# Design review: a nanobody against a Sphingomonadaceae helix-turn-helix protein

The starting design is a nanobody (VHH) that sits across helices and adjoining loops of its target, a helix-turn-helix protein from Sphingomonadaceae.

Target sequence: MVRYLSLDETVSETIRILAENCRRRRAALGLSQAELAERTGIAVSHTSNIENARANPTVEILDLLAGEFGCRTAALLMPMDDEPSG

Starting design: ELQLVESGGGLVQAGGSLTVSCAASGRTSGILLMAWSRQAPGKERELVAGIFDSGSTNYADTVKGRFTISRDNAKNTLYLQMNSLKPEDTAMYYCAAHQFRPDGDPYLYKYWGQGTQVTVSG

Predicted structure:
Amino acid sequence: MVRYLSLDETVSETIRILAENCRRRRAALGLSQAELAERTGIAVSHTSNIENARANPTVEILDLLAGEFGCRTAALLMPMDDEPSG
Amino acid sequence: ELQLVESGGGLVQAGGSLTVSCAASGRTSGILLMAWSRQAPGKERELVAGIFDSGSTNYADTVKGRFTISRDNAKNTLYLQMNSLKPEDTAMYYCAAHQFRPDGDPYLYKYWGQGTQVTVSG
């Protein structure tokens, strides 16, 4: 009998961190997923899958995202800080 | 500075085929991705297809199976072969490139051509 694990049980923490980075940084720029896709050259379906932690993108894809977000590529793989306290 | 010039646009009947080209000149090293985007009147510009320096490709869902992106590295020329054209493919087609600076700067810079018009009549 083959066991199936839920997506949540198999998704790496790094993939979740990347998804959160992409969601937050895109929102900070005021861009839709379609607008981000156009700006980065990444297909909109792939952008959506990254943000929902359903994709394991290549370093080339990460470079395109980082370029649009104005950050180093490695920053996308690190937990983001909470909003700065006022 | 990197320069991009598109050509090959024109009028074509629905169901027909057309190839557009983009010649890159100037500082052409360090290009990570070349891509085609398009913009129809009254609509936002949208990604059509991209090709990485590695040869990997990606396509918008609306053109998969109909369009093929390719690159001739010796000529620094990007191509888009468009088959089974539909009236909704009518748009200005823009070439874009994402390029690293030569000093190892990790940030990408984006360059655009001026576009070539593709018109598909039904």

None of these binders has been made or assayed; all structures and outcomes are computed. Numbering is sequential along each chain and follows no antibody scheme.

Binder Leu32 and Leu33 in CDR1, Phe52 in CDR2, and His98 and Leu108 in CDR3 gather around target Leu64. Beside them, binder Ser54 and Phe100 meet the target's acidic Glu60 and Asp63, respectively. Binder Leu47 and Asn58 hold the target loop from Gly41 to Ala43, while framework Ser37 and Arg45 engage target Glu38. Each variant modifies the working design, meaning the best binder so far.

## p.Phe52Tyr

The CDR2 substitution p.Phe52Tyr ranks worse than the starting design. Phe52 rests against target Glu60, Ile61 and Leu64, whereas the tyrosine variant cannot be placed reliably. The added hydroxyl may be hard to accommodate on this partly hydrophobic surface.

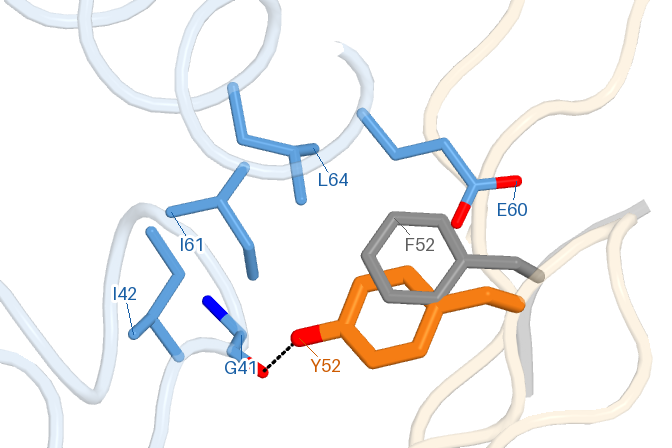
Close-up of p.Phe52Tyr, with the old side chain in gray, the new one in orange, and target Gly41, Ile42, Glu60, Ile61 and Leu64 in blue. Throughout, dashed lines are the polar contacts of just the one model drawn; some don't hold up in repeat predictions, and the text doesn't count them.

## p.Asn58Ser + p.Pro106Ala

Predicted affinity falls with p.Asn58Ser + p.Pro106Ala. In CDR2, Asn58 hydrogen-bonds to the backbone of target Gly41 and Ala43; in CDR3, Pro106 only grazes target Arg72. The variant has no dependable binding geometry. Serine may be too short to keep those bonds, and alanine may loosen the loop, but their effects cannot be separated.

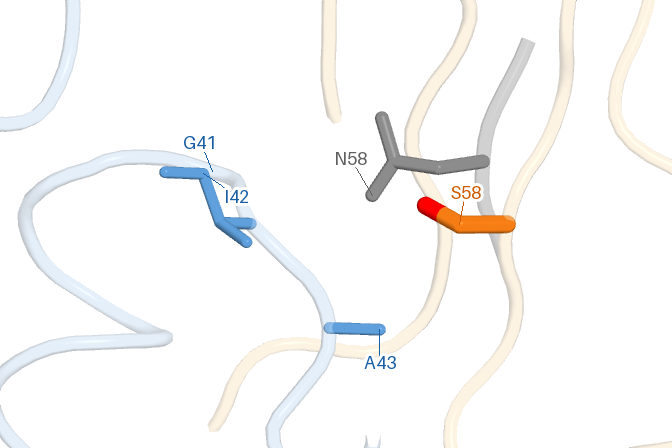
The p.Asn58Ser site beside target Gly41, Ile42 and Ala43.

## p.Leu33Tyr + p.Asn58Tyr

The pair p.Leu33Tyr + p.Asn58Tyr underperforms in silico. Binder Leu33 fits against target Gly41 and Leu64, and binder Asn58 bonds to the loop containing that glycine. With tyrosines at both positions, no convincing complex emerges. Crowding around the loop is plausible, though either ring could be responsible.

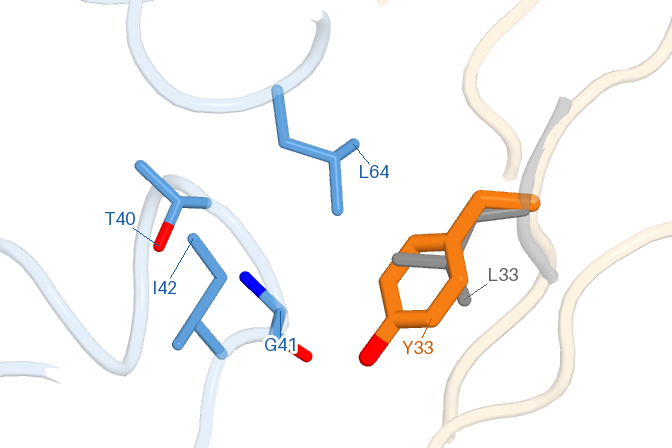
The p.Leu33Tyr site, with the variant laid onto the earlier design's pose, near target Thr40, Gly41, Ile42 and Leu64.

## p.Phe52Leu + p.Ser54Lys

Predicted affinity rises with p.Phe52Leu + p.Ser54Lys, and this CDR2 variant becomes the working design. Leu52 only brushes target Glu60, Ile61 and Leu64, where phenylalanine packs more fully. Lys54 replaces serine's hydrogen bond to target Glu60 with a salt bridge. Charge pairing may outweigh the reduced packing, although neither substitution is examined alone.

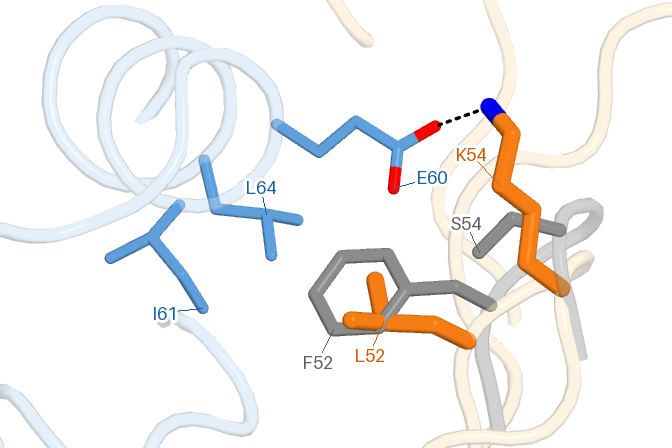
The substitutions p.Phe52Leu + p.Ser54Lys with target Glu60, Ile61 and Leu64.

## p.Phe100Tyr

In CDR3, p.Phe100Tyr ranks far better and is carried forward. Tyr100 keeps the ring's packing against target Asp63 and adds a hydrogen bond to it. The hydroxyl probably helps because it finds a polar partner without sacrificing the existing fit.

Other contacts shift too. Binder Leu47 reaches target Ala43, and binder Pro106 takes over from Tyr107 against target Cys71. Binder Lys110 trades its bonds to target Glu38 for a salt bridge with target Glu68.

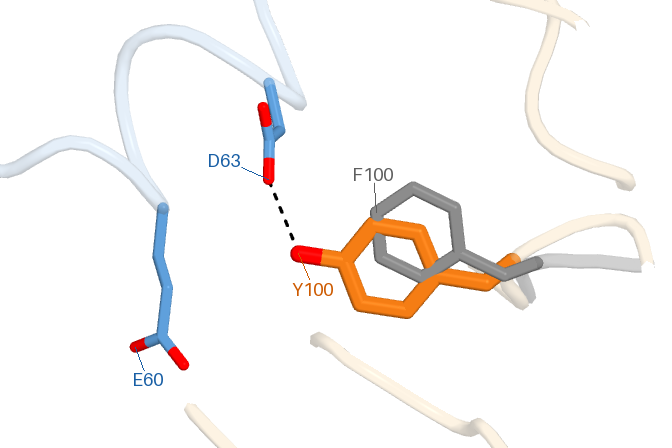
Close-up of p.Phe100Tyr with target Glu60 and Asp63.

## p.His98Phe + p.Pro106Gln

The CDR3 combination p.His98Phe + p.Pro106Gln is predicted to be severely damaging. Phe98 retains histidine's packing on target Thr40 and Leu64 and extends it to Arg39 and Gly41. Where Pro106 lies against target Cys71 and Arg72, glutamine keeps the arginine contact and hydrogen-bonds to target Thr73 and the Cys71 backbone. These added contacts do not explain the result.

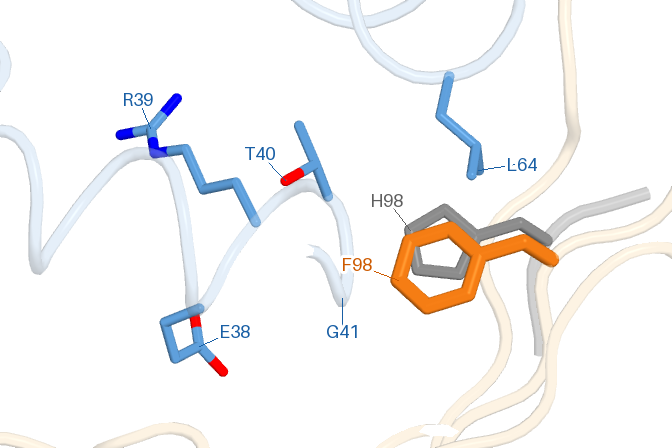
The p.His98Phe site among target Glu38, Arg39, Thr40, Gly41 and Leu64.

## p.His98Tyr

With p.His98Tyr alone, predicted affinity decreases sharply. Tyr98 still meets target Thr40 and Leu64, and adds packing and a backbone hydrogen bond at target Arg39. However, binder Leu47 loses target Ile42 and Ala43, and binder Pro106 loses target Cys71. The larger ring may fit locally at the expense of the wider interface.

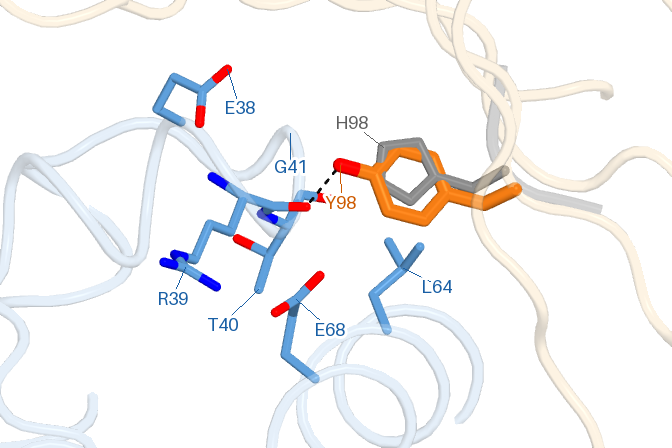
Close-up of p.His98Tyr with target Glu38 through Gly41, Leu64 and Glu68.

## p.Gly50Leu

The CDR2 variant p.Gly50Leu ranks far worse. Binder Gly50 makes only marginal contact with target Gly41, and leucine leaves the binder's placement uncertain. The lack of a side chain here probably allows the target loop to approach, so little contact need not mean spare room.

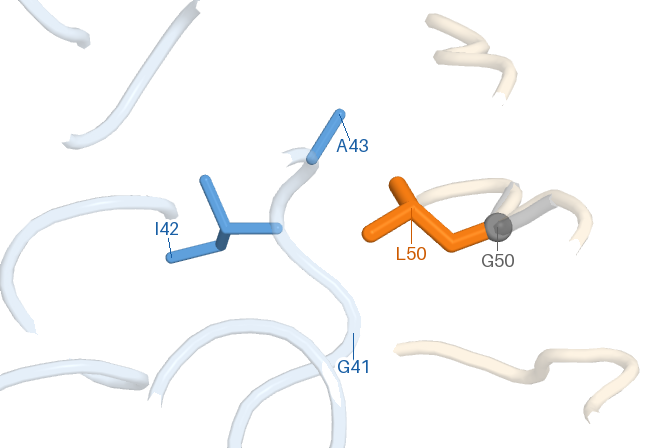
The p.Gly50Leu variant laid onto the earlier design's pose, with target Gly41, Ile42 and Ala43.

## p.Tyr100Asn + p.Tyr107His

Together, p.Tyr100Asn + p.Tyr107His underperform in silico by a wide margin. Asn100 gives up tyrosine's packing and hydrogen bond at target Asp63 and finds no lasting partner, while His107 preserves the contact with target Gly70. Binder Lys54 also loses its salt bridge to target Glu60, though it now packs there. Asparagine's shorter reach is a reasonable suspect, but the histidine may contribute.

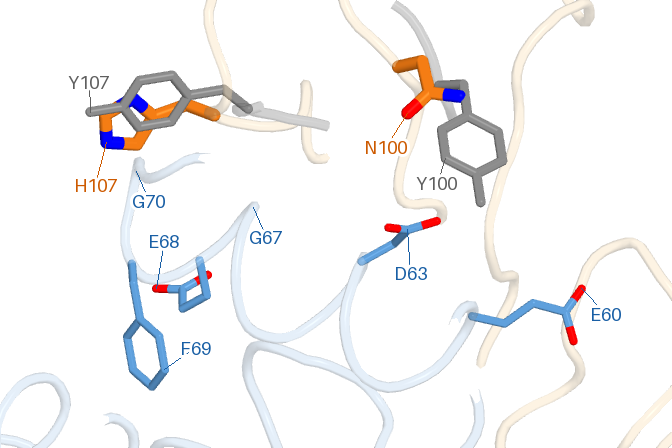
The substitutions p.Tyr100Asn + p.Tyr107His with target Glu60, Asp63 and Gly67 through Gly70.

## p.Tyr107Ile

The CDR3 substitution p.Tyr107Ile is predicted to be advantageous and joins the working design. Tyr107 lies against target Gly70, whereas isoleucine only skims target Gly67 and Gly70. The contacts offer no clear reason for the gain, but an aromatic ring appears unnecessary here.

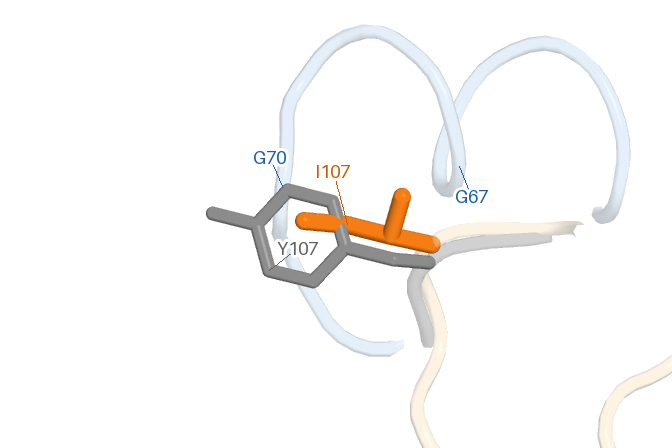
The p.Tyr107Ile site beside target Gly67 and Gly70.

## p.Asn58Ser + p.His98Phe

Predicted affinity falls steeply with p.Asn58Ser + p.His98Phe. Ser58 loses asparagine's backbone hydrogen bonds and packing along the target loop, staying just within reach of target Gly41 and Ala43. Phe98 again spreads onto target Arg39 and Gly41, while binder Lys110 loses its bridge to target Glu68. A weaker hold on the loop and added bulk could both matter.

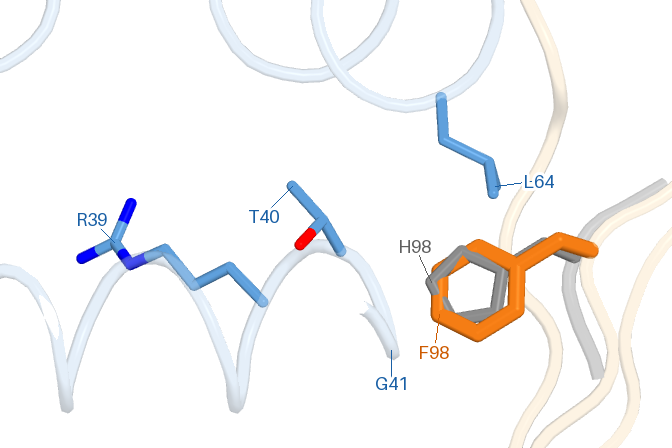
Close-up of p.His98Phe with target Arg39, Thr40, Gly41 and Leu64.

## p.Leu33Phe + p.Ile107Met

The variant p.Leu33Phe + p.Ile107Met ranks far worse. It alters both the CDR1 leucine seated on target Gly41 and Leu64 and the light CDR3 contact with target Gly67 and Gly70, and yields no trustworthy pose. As with tyrosine, a ring at binder position 33 may be too bulky, although neither aromatic is tried alone.

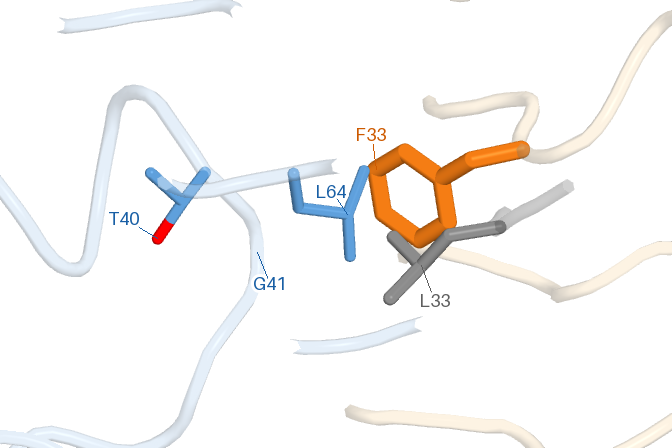
The p.Leu33Phe site with target Thr40, Gly41 and Leu64.

## p.Pro106Val

Predicted affinity decreases with p.Pro106Val. Proline sits against target Cys71 and Arg72, but valine meets target Asp63 instead. Binder Lys110 also moves from target Glu68 toward Glu38 and Arg39. This rearrangement suggests that proline's constrained backbone helps set the shape of CDR3.

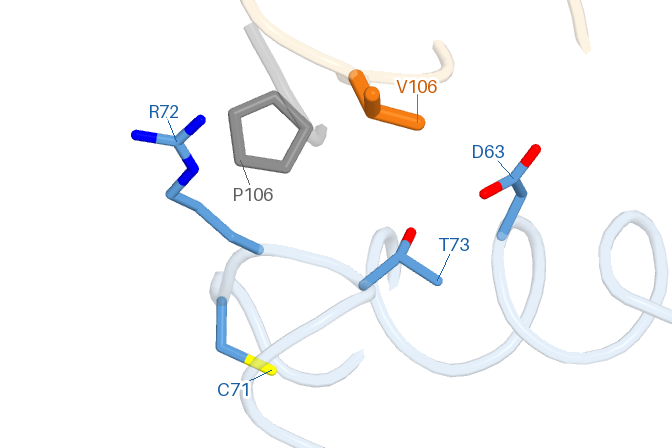
Close-up of p.Pro106Val with target Asp63, Cys71, Arg72 and Thr73.

## p.Ala35Leu

In CDR1, p.Ala35Leu underperforms in silico. Alanine scarcely reaches target Gly41, and leucine makes only glancing contact with target Glu38, Thr40 and Gly41. Meanwhile, binder Leu47 slips from target Ile42 and Ala43 toward Glu38, and binder Asn58 loses its hydrogen bond to target Ala43. The extra volume seems to disturb the loop contacts without supplying firm packing.

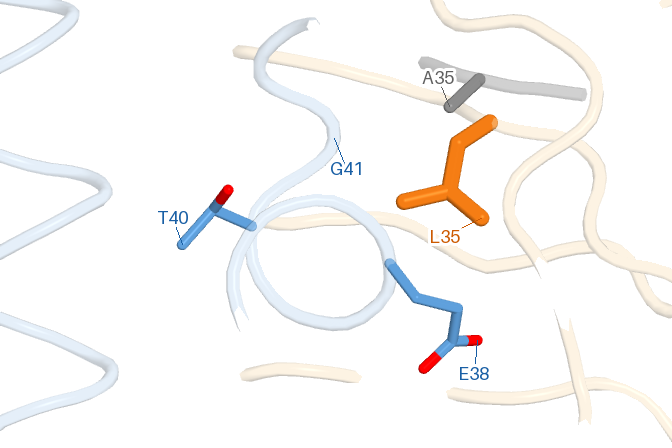
The p.Ala35Leu site near target Glu38, Thr40 and Gly41.

## p.Gly104Leu

The CDR3 substitution p.Gly104Leu is predicted to be highly damaging. Gly104 hydrogen-bonds through its backbone to target Arg72, while leucine holds no consistent contact. Binder Pro106 also loses target Cys71, and binder Lys110 its bridge to target Glu68. Glycine may permit a turn that leucine cannot easily adopt.

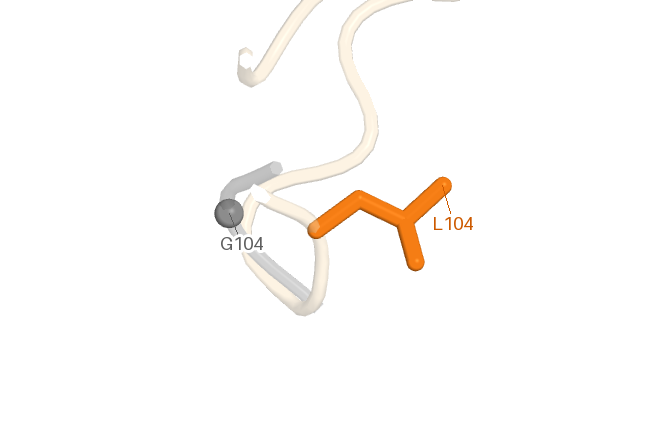
Close-up of p.Gly104Leu, with no target residue near enough to be drawn.

## p.Asn58Tyr

On its own, p.Asn58Tyr ranks far worse. Tyrosine packs against target Ala43, His46 and Ile61, but forfeits asparagine's hydrogen bonds to the backbone of target Gly41 and Ala43. In keeping with the serine variants, this suggests that the exposed backbone suits an amide of asparagine's length, and that new packing does not compensate for its loss.

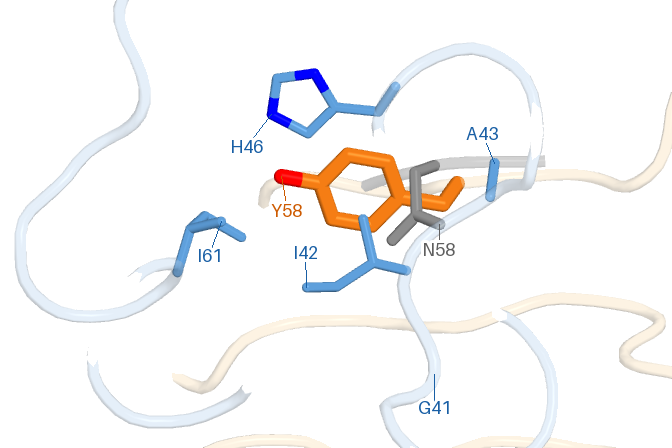
The p.Asn58Tyr site with target Gly41, Ile42, Ala43, His46 and Ile61.

## p.Leu108Asp

With p.Leu108Asp in CDR3, predicted affinity falls greatly. Leu108 makes hydrophobic contact with target Leu64, and the aspartate variant has no well-defined placement. The likely costs are lost nonpolar packing and a negative charge introduced near an already acidic helix.

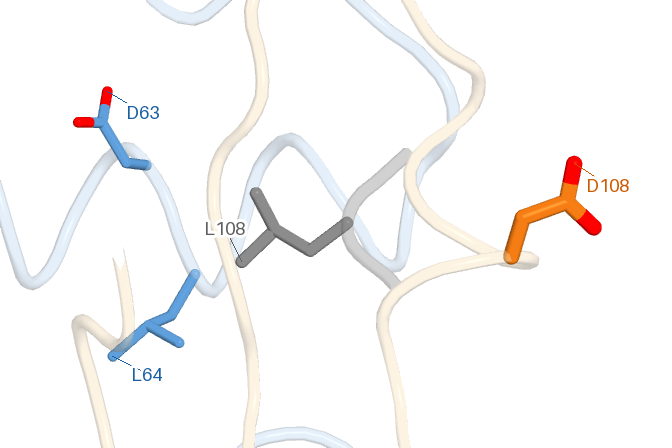
The p.Leu108Asp variant laid onto the earlier design's pose, with target Asp63 and Leu64.

## The resulting design

The best design carries p.Phe52Leu + p.Ser54Lys + p.Phe100Tyr + p.Tyr107Ile. It ranks far better than the starting design, and its interface is predicted with confidence.

Final sequence: ELQLVESGGGLVQAGGSLTVSCAASGRTSGILLMAWSRQAPGKERELVAGILDKGSTNYADTVKGRFTISRDNAKNTLYLQMNSLKPEDTAMYYCAAHQYRPDGDPILYKYWGQGTQVTVSG

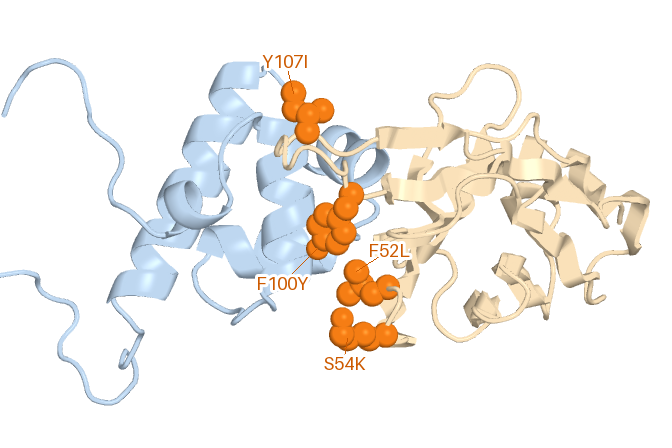
The whole final complex, with the target in pale blue, the binder in pale orange, and side chains that differ from the start as orange spheres.

## What this target wants from a binder

The predictions favor aliphatic packing around target Leu64, supplied by binder Leu32, Leu33 and Leu108, with the compact His98 alongside and Leu52 on target Ile61. The neighboring acids suit polar partners: a tyrosine at binder position 100 for target Asp63, the clearest single gain, and a lysine at 54 for target Glu60, supported only together with Leu52. Binder Asp53 remains close to that glutamate, a possible repulsion that no variant explores.

Along the target stretch from Glu38 to Ala43, the models favor binder Asn58 for backbone hydrogen bonds, Leu47 for packing, and small residues at 35 and 50. Framework Ser37, Arg45 and Trp112 engage target Glu38, and binder Lys110 pairs with target Glu68, though none of these is varied. Near target Gly70 to Arg72, CDR3 fares best with Gly104, Pro106 and Ile107.

The predictions argue against larger rings at binder position 98, bulk at 35, 50 or 104, replacing Asn58 or Pro106, and an acid at 108. They also disfavor tyrosine at 52 and, less certainly, aromatics at 33. Extra contacts alone are a poor guide, since several variants gain them locally and still rank worse.